Q: What surface does this binder cover?

A: An 83-residue minibinder lies across a patch of helices and loops on bacterial 6-carboxytetrahydropterin synthase, where aromatic side chains mix with polar groups. Every structure and binding outcome here comes from computation, with nothing measured.

Q: The target sequence is MVFKVYIRFVVGSDGQSPREMHGPFTEVEYLREQGLLAPYEEDIVSDIFAKFNQELPCPPWSSSHWPDDAISWFKVTAQYFVSEMYNLVALLNEHGIQVRVLKCDKLFKIFYEDEFQVVALDKRF

The starting binder, our first baseline, is MSEEELRRLIEEALEEDEIGFSGFREIRELIREYIREAKEEGRSKEEIREELKEIVAELFKEHKISLSEFVLELFRMIAEELQ

Predicted starting complex, target first:
């Protein structure tokens, strides 16, 4: 049996709707804009973003149709990127910001997939 | 604000951002302002939505923005602002 697990990270508590939540990068940007990141934290964030921007394949944003409610998931096997997301989670936790880790093993209506990430319609499992 | 001016300002925000996220809020605010003005002019919501998704998709592909979180969150914001 082939086991596929997908993982995504959302900022917020259990009481918030997943549709109303945003990802850890958006939340870190709020902290930076407010001047709340220490210089060493800004270095950490810069390094993480550079890794994602340089090493993820760039989705074909301009040549596909993207539903308004599509979301992205990482494949759990993308350990390099998942590990970096947990580093970002640790930084947010130090600022008192809770990050929820959501996992599922089934996605429906996949619009994009590469070695590391999948874009699909919002499903909660 | 014209479509051409919106594109220029988004590109400037993307180019200024050496660490990847400092332009994200600026881009969101630019899009919100464009939507507000277009609605005041009586433009069709579907026209505005499709126009903005095309602009974002085109510029973020051109500037090789690989982080899906950003792009998909912008698409959702556009849809929510046009409800």
């Amino acid at each position: 049996m082939v086991f596929k697990v997908y993982i995504r990270f959302v900022v917020g508590s259990d009481g918030q709707s997943p549709r109303e939540m945003h990802g850890p990068f958006t939340e870190v940007e709020y902290l930076r804009e407010q001047g709340l990141l220490a210089p060493y934290e800004e270095d950490i964030v810069s390094d993480i973003f550079a890794k994602f921007n340089q090493e993820l394949p760039c989705p074909p944003w301009s040549s596909s149709h993207w539903p308004d409610d599509a979301i992205s998931w990482f494949k759990v096997t993308a350990q390099y990127f998942v590990s970096e997301m947990y580093n970002l989670v640790a930084l947010l936790n130090e600022h008192g910001i809770q990050v929820r880790v959501l996992k599922c093993d089934k996605l429906f209506k996949i619009f994009y997939e590469d070695e590391f990430q999948v874009v699909a319609l919002d499903k909660r499992f | 604000m014209s479509e051409e001016e919106l594109r220029r300002l988004i590109e400037e925000a993307l180019e200024e951002d050496e660490i990847g996220f400092s332009g994200f809020r600026e881009i969101r605010e630019l899009i919100r302002e464009y939507i507000r003005e277009a609605k005041e002019e009586g433009r069709s919501k579907e026209e505005i939505r499709e126009e903005l998704k095309e602009i974002v998709a085109e510029l973020f592909k051109e500037h090789k923005i690989s982080l899906s979180e950003f792009v998909l969150e912008l698409f959702r914001m556009i849809a929510e602002e046009l409800q």

Is predicted binding better after the binder mutations Glu58Arg and Val71Ser, or not?

A: Not. It's far worse. Position 58 loses only a faint contact. Ser71, in helix 4, still meets target Trp61, but a small polar group probably suits that ring less than valine does.

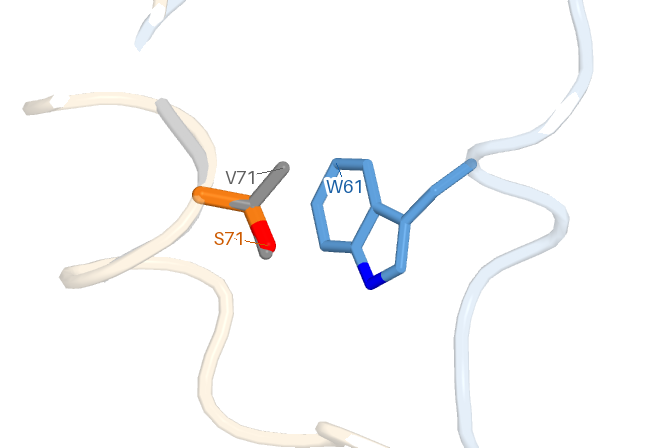
Val71Ser beside target Trp61, with the old side chain gray, the new one orange and target residues blue. Dashes in these pictures mark polar contacts in a single prediction; only those that persist from model to model count as bonds in the text.

Q: What's the predicted outcome of Ala57Val with Lys61Arg?

A: A reduction. In helix 3, Val57 adds contact with target Ser62. Arg61 hydrogen-bonds to that serine but gives up lysine's packing along target Pro60, Trp61 and Ser62, which may be the cost.

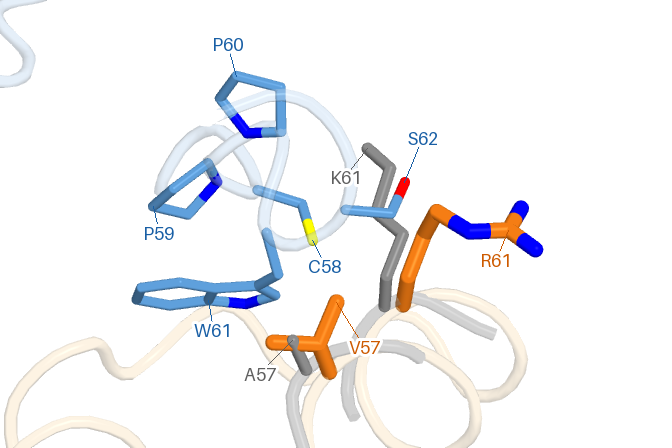
Lys61Arg and Ala57Val near target Pro60, Trp61 and Ser62.

Q: What's the predicted effect of Leu67Asn, Glu69Arg and Ala79Tyr?

A: Strongly negative, with no reliable placement of the binder. In the baseline, Leu67 lies against target Phe25, Phe49 and Phe52, Glu69 hydrogen-bonds to the backbone of target Phe25 and Thr26, and Ala79 touches target Asp68. Arginine cannot accept hydrogen bonds as glutamate does, one plausible cause.

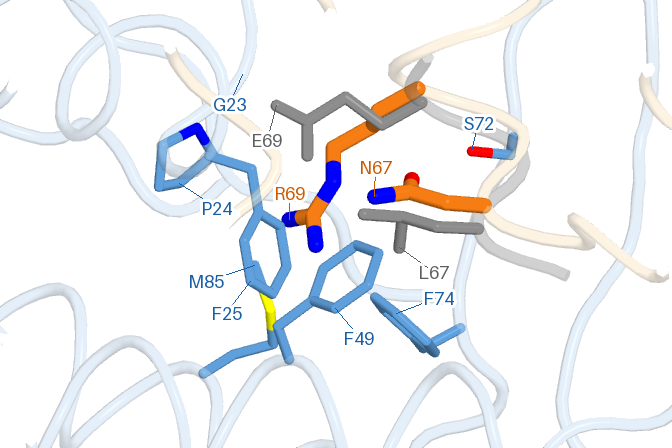
Glu69Arg and Leu67Asn, laid onto the baseline pose, near target Gly23, Phe25 and Phe49.

Q: Do Ala57Ser, Ile65Val and Leu67Lys improve predicted binding?

A: Yes, and this mutant becomes the baseline. Ser57 adds a hydrogen bond to the backbone of target Trp61. In the loop, Val65 keeps its own backbone bond to that residue, while Lys67 still covers the target phenylalanines, presumably with its hydrocarbon stem. The new bond may help, but no mutation is tested alone.

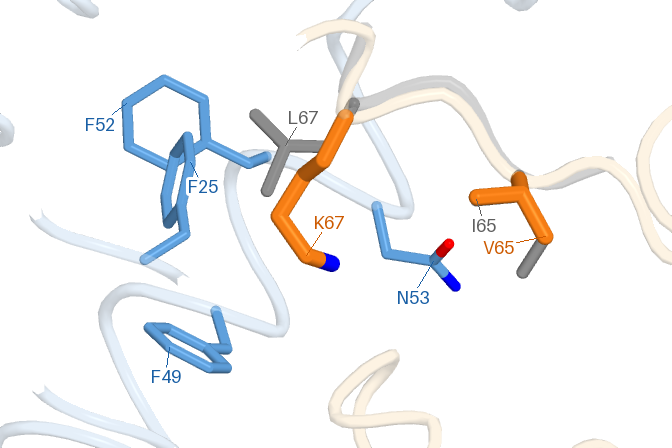
Leu67Lys and Ile65Val, with target Phe25, Phe49, Phe52 and Asn53.

Q: What is the expected outcome of Gly20Ala, Lys64Phe and Glu80Pro?

A: A large reduction, and no dependable pose. The original residues only graze the target, so contacts explain little. Proline may disrupt helix 4, or the loop may need glycine's flexibility.

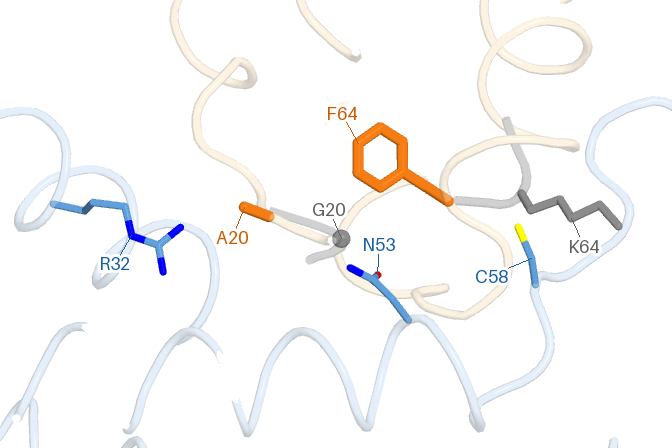
Gly20Ala and Lys64Phe, with target Arg32, Asn53 and Cys58.

Q: What effect is predicted for Glu69Ala and Arg76Phe?

A: Very negative; the complex has no trustworthy arrangement. Both replacements remove helix 4 side chains that hydrogen-bond to target backbone: Glu69 at Phe25 and Thr26, Arg76 at Ala70.

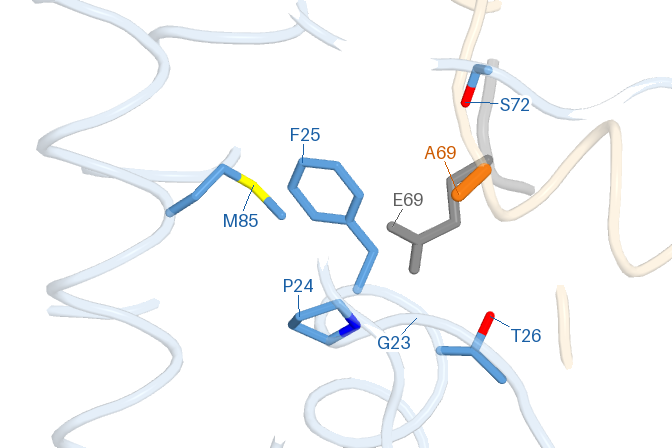
Glu69Ala, laid onto the baseline pose, beside target Gly23, Phe25 and Thr26.

Q: Is modelled binding better after Ser57Met and Val71Phe?

A: It's far worse, and the binder's position is uncertain. Both original residues touch target Trp61. Larger ones may crowd it, and methionine cannot supply serine's hydrogen bond.

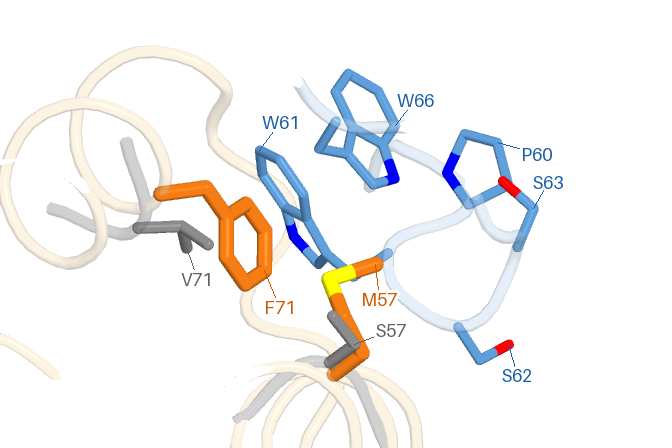
Ser57Met and Val71Phe, laid onto the baseline pose, around target Trp61 and Trp66.

Q: What's the computed outcome of Arg25Phe with Lys61Gln?

A: An improvement, making this the baseline. In helix 2, binder Phe25 trades a salt bridge with target Glu33 for broad contact with target Thr26, Glu29, Tyr30 and Glu33. Gln61 keeps lysine's packing, and its amide adds hydrogen bonds to the target's Trp61 backbone and Ser62. Either could drive the gain. Binder Asp17 also pairs with target Arg32, and binder Ile19 reaches target Ala50.

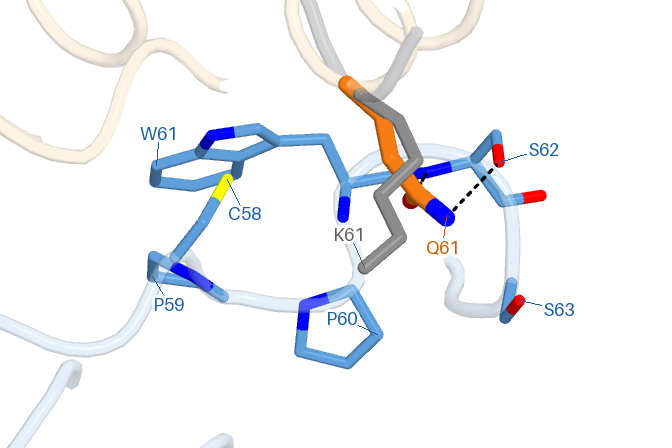
Lys61Gln along target Pro60, Trp61 and Ser62.

Q: How do Asp17Glu, Glu50Ala and Ala79Ile affect predicted binding?

A: Negatively. The longer Glu17 loses the salt bridge to target Arg32 yet stays near the like-charged target Glu29. Its loop neighbour Ile19 leaves target Ser46, Phe49 and Ala50. Position 50 loses only a marginal contact, and Ile79 still touches target Asp68, so suspicion falls on the loop.

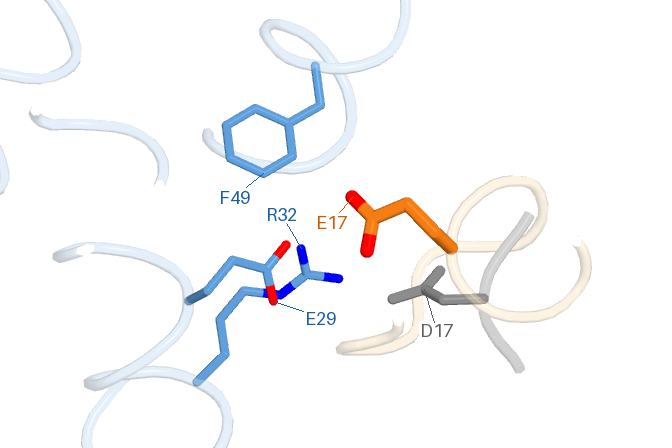
Asp17Glu near target Glu29, Arg32 and Phe49.

Q: Is predicted binding better with Asp17Glu, Phe25Arg and Glu69Trp?

A: No, far worse. Glu17 again loses its salt bridge, while Arg25 restores the one to target Glu33. Trp69 finds target Phe25, Phe52, Leu56 and Phe74 but forfeits glutamate's hydrogen bonds. Extra hydrophobic contact apparently cannot cover the combined losses.

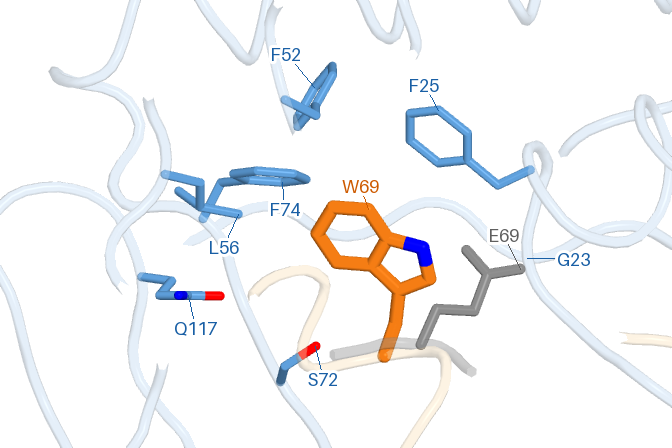
Glu69Trp among target Phe25, Phe52, Leu56 and Phe74.

Q: What's the predicted outcome of Ser57Met and Val71Phe on the present baseline?

A: A reduction. This time there is a pose, in which both larger residues reach target Trp66. However, serine's hydrogen bond disappears, as do binder Lys53's bond to the target Trp66 backbone and binder Gln61's packing against target Trp61. Bulk seems to displace useful contacts.

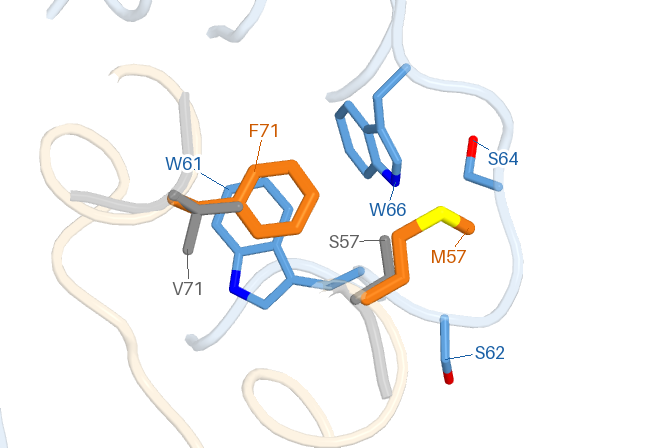
Ser57Met and Val71Phe beside target Trp61, Ser62 and Trp66.

Q: What's the expected effect of Ile19Val and Ser68Ala?

A: Neutral, so the baseline stays. Val19 keeps isoleucine's contacts with target Ser46, Phe49 and Ala50 and the backbone bond to target Asn53. Ala68 still touches target Trp61, suggesting the hydroxyl is dispensable.

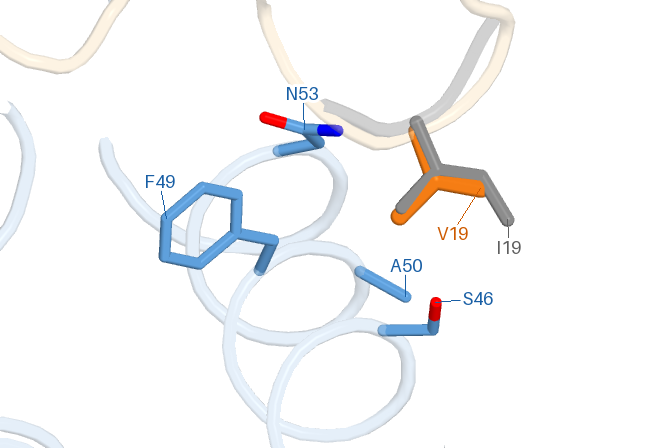
Ile19Val against target Ser46, Phe49, Ala50 and Asn53.

Q: Does predicted binding improve with Phe60Tyr and Phe75Tyr?

A: No, it's worse. Tyr60 still only brushes target Trp61, and Tyr75 stays against target Trp66, so these contacts don't explain the drop. Farther away, binder Asp17 loses its salt bridge.

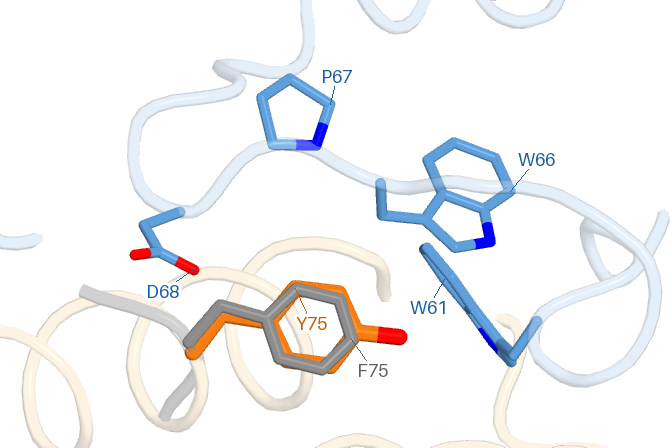
Phe75Tyr near target Trp61, Trp66, Pro67 and Asp68.

Q: What's the modelled outcome of Glu50Asp, Lys67Ser and Glu73Met?

A: A large reduction. Position 50 has little contact to lose. Ser67 is too short to cover the target phenylalanines and drops the bond Lys67 now makes to target Asn53. Met73 stays against target His22 and Thr26 but loses glutamate's hydrogen bonds to target Gly23 and Thr26. Both losses probably matter.

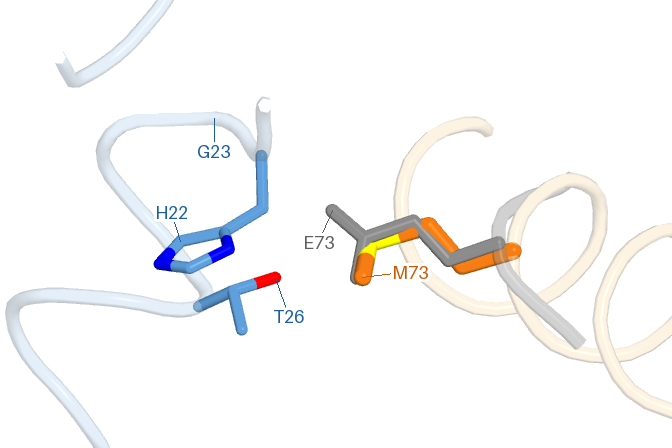
Glu73Met beside target His22, Gly23 and Thr26.

Q: What's the predicted effect of Val65Arg, Glu69Asp and Val71Lys?

A: Strongly negative, and the binder sits differently. Arg65 leaves target Trp61 to pair with target Glu29, Asp69 leaves its backbone partners for target Arg32, and Lys71 has no lasting contact. The new salt bridges seem poor substitutes for the original fit.

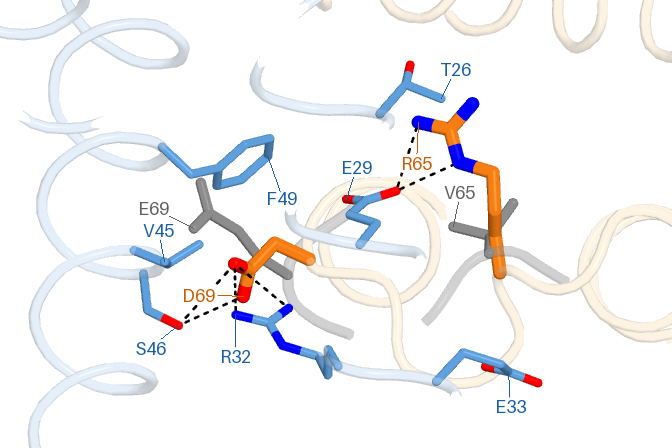
Glu69Asp and Val65Arg near target Glu29, Arg32 and Ser46, with the old binder laid onto the new pose.

Q: Is computed binding better after Arg32Lys and Phe70Trp, or not?

A: Not. It's worse. Binder position 32 stays clear of the target. Trp70 keeps phenylalanine's contacts, adds target Phe49 and hydrogen-bonds to target Thr26. Meanwhile binder Ile19 loses that same Phe49 and binder Asp17 its salt bridge, so the larger ring may displace the loop.

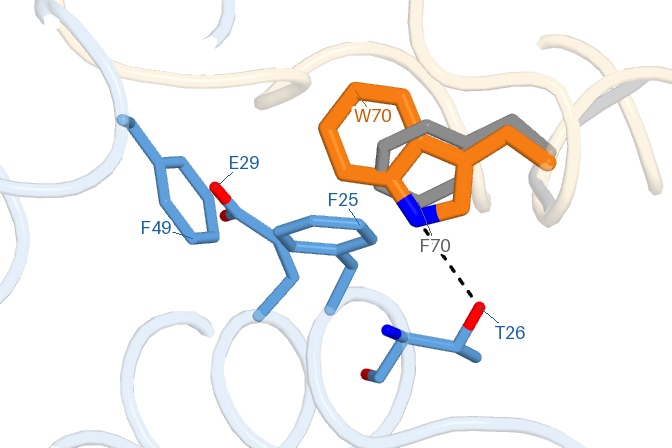
Phe70Trp among target Phe25, Thr26, Glu29 and Phe49.

Q: What outcome is predicted for Val65Ala and Leu72Met?

A: A reduction. Ala65 preserves the backbone bond to target Trp61. Met72 keeps target Trp61, Ala70 and Val119 but loses target Ile71 and Ser72, so branched leucine may fill this site better.

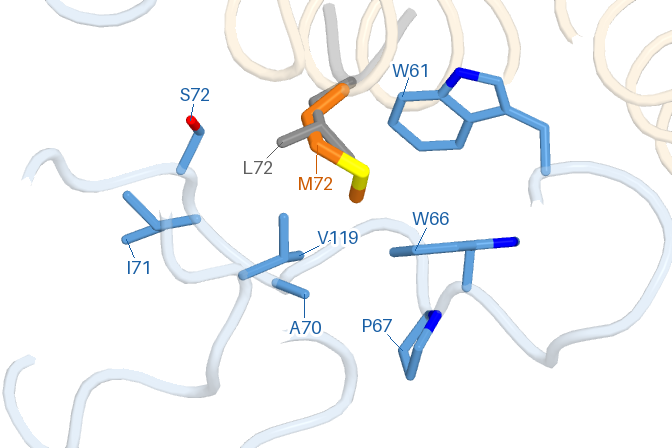
Leu72Met near target Trp61, Ala70, Ile71, Ser72 and Val119.

Q: What's the effect of Gly20Glu and Glu80Lys on predicted binding?

A: Negative. Position 80 stays off the target. Glu20 gains a salt bridge to target Arg32 and a hydrogen bond to target Ser46, but binder Asp17 and Ile19 lose those respective partners. It appears to compete with its neighbours.

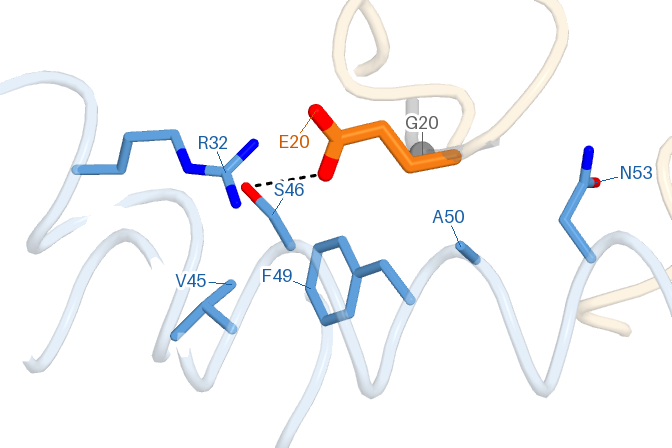
Gly20Glu near target Arg32, Ser46 and Phe49, with the old binder laid onto the new pose.

Q: Is predicted binding better after Gln61Asn and Val71Gly?

A: No, far worse. The shorter Asn61 loses glutamine's hydrogen bonds and its contact with target Pro60, while Gly71 scarcely reaches target Trp61. Glycine may also loosen helix 4.

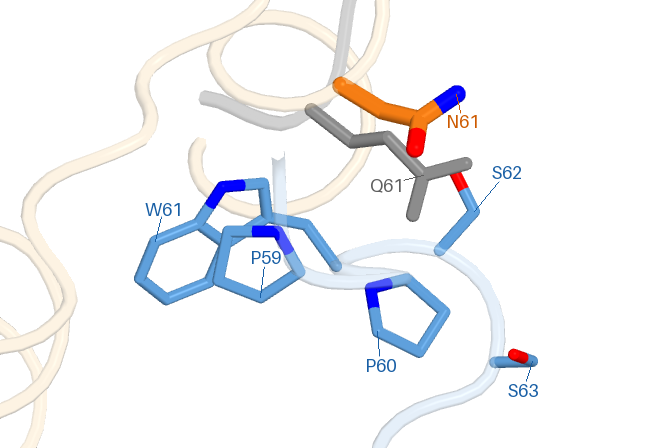
Gln61Asn beside target Pro60, Trp61 and Ser62.

Q: Which design comes out best?

A: The baseline carrying Arg25Phe, Ala57Ser, Lys61Gln, Ile65Val and Leu67Lys. It has a confidently modelled interface and is predicted to bind far better than the start.

Its sequence is MSEEELRRLIEEALEEDEIGFSGFFEIRELIREYIREAKEEGRSKEEIREELKEIVSELFQEHKVSKSEFVLELFRMIAEELQ

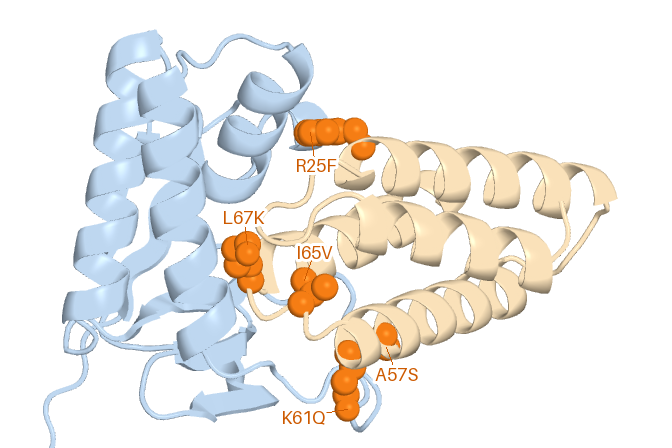
The final complex, with the target pale blue, the binder pale orange and changed side chains as orange spheres.

Q: What does this target want from a binder?

A: Around target Trp61, the predictions favor a close fit with hydrogen bonds to the backbone: small polar Ser57, long-reaching Gln61, and branched Val71 and Leu72. The target's phenylalanine patch suits a long stem at binder position 67, as in lysine. Binder Glu69 and Glu73 supply hydrogen bonds around target Gly23 to Thr26, and every mutant replacing either is predicted to bind far worse.

Toward the edges, the favored design has an aromatic ring at position 25, Asp17 paired with target Arg32, and isoleucine or valine at 19. These preferences are inferred from grouped mutations. The predictions argue against bulk at 57, 70 and 71, against shrinking 71 or making it polar, and against new contacts that displace existing ones.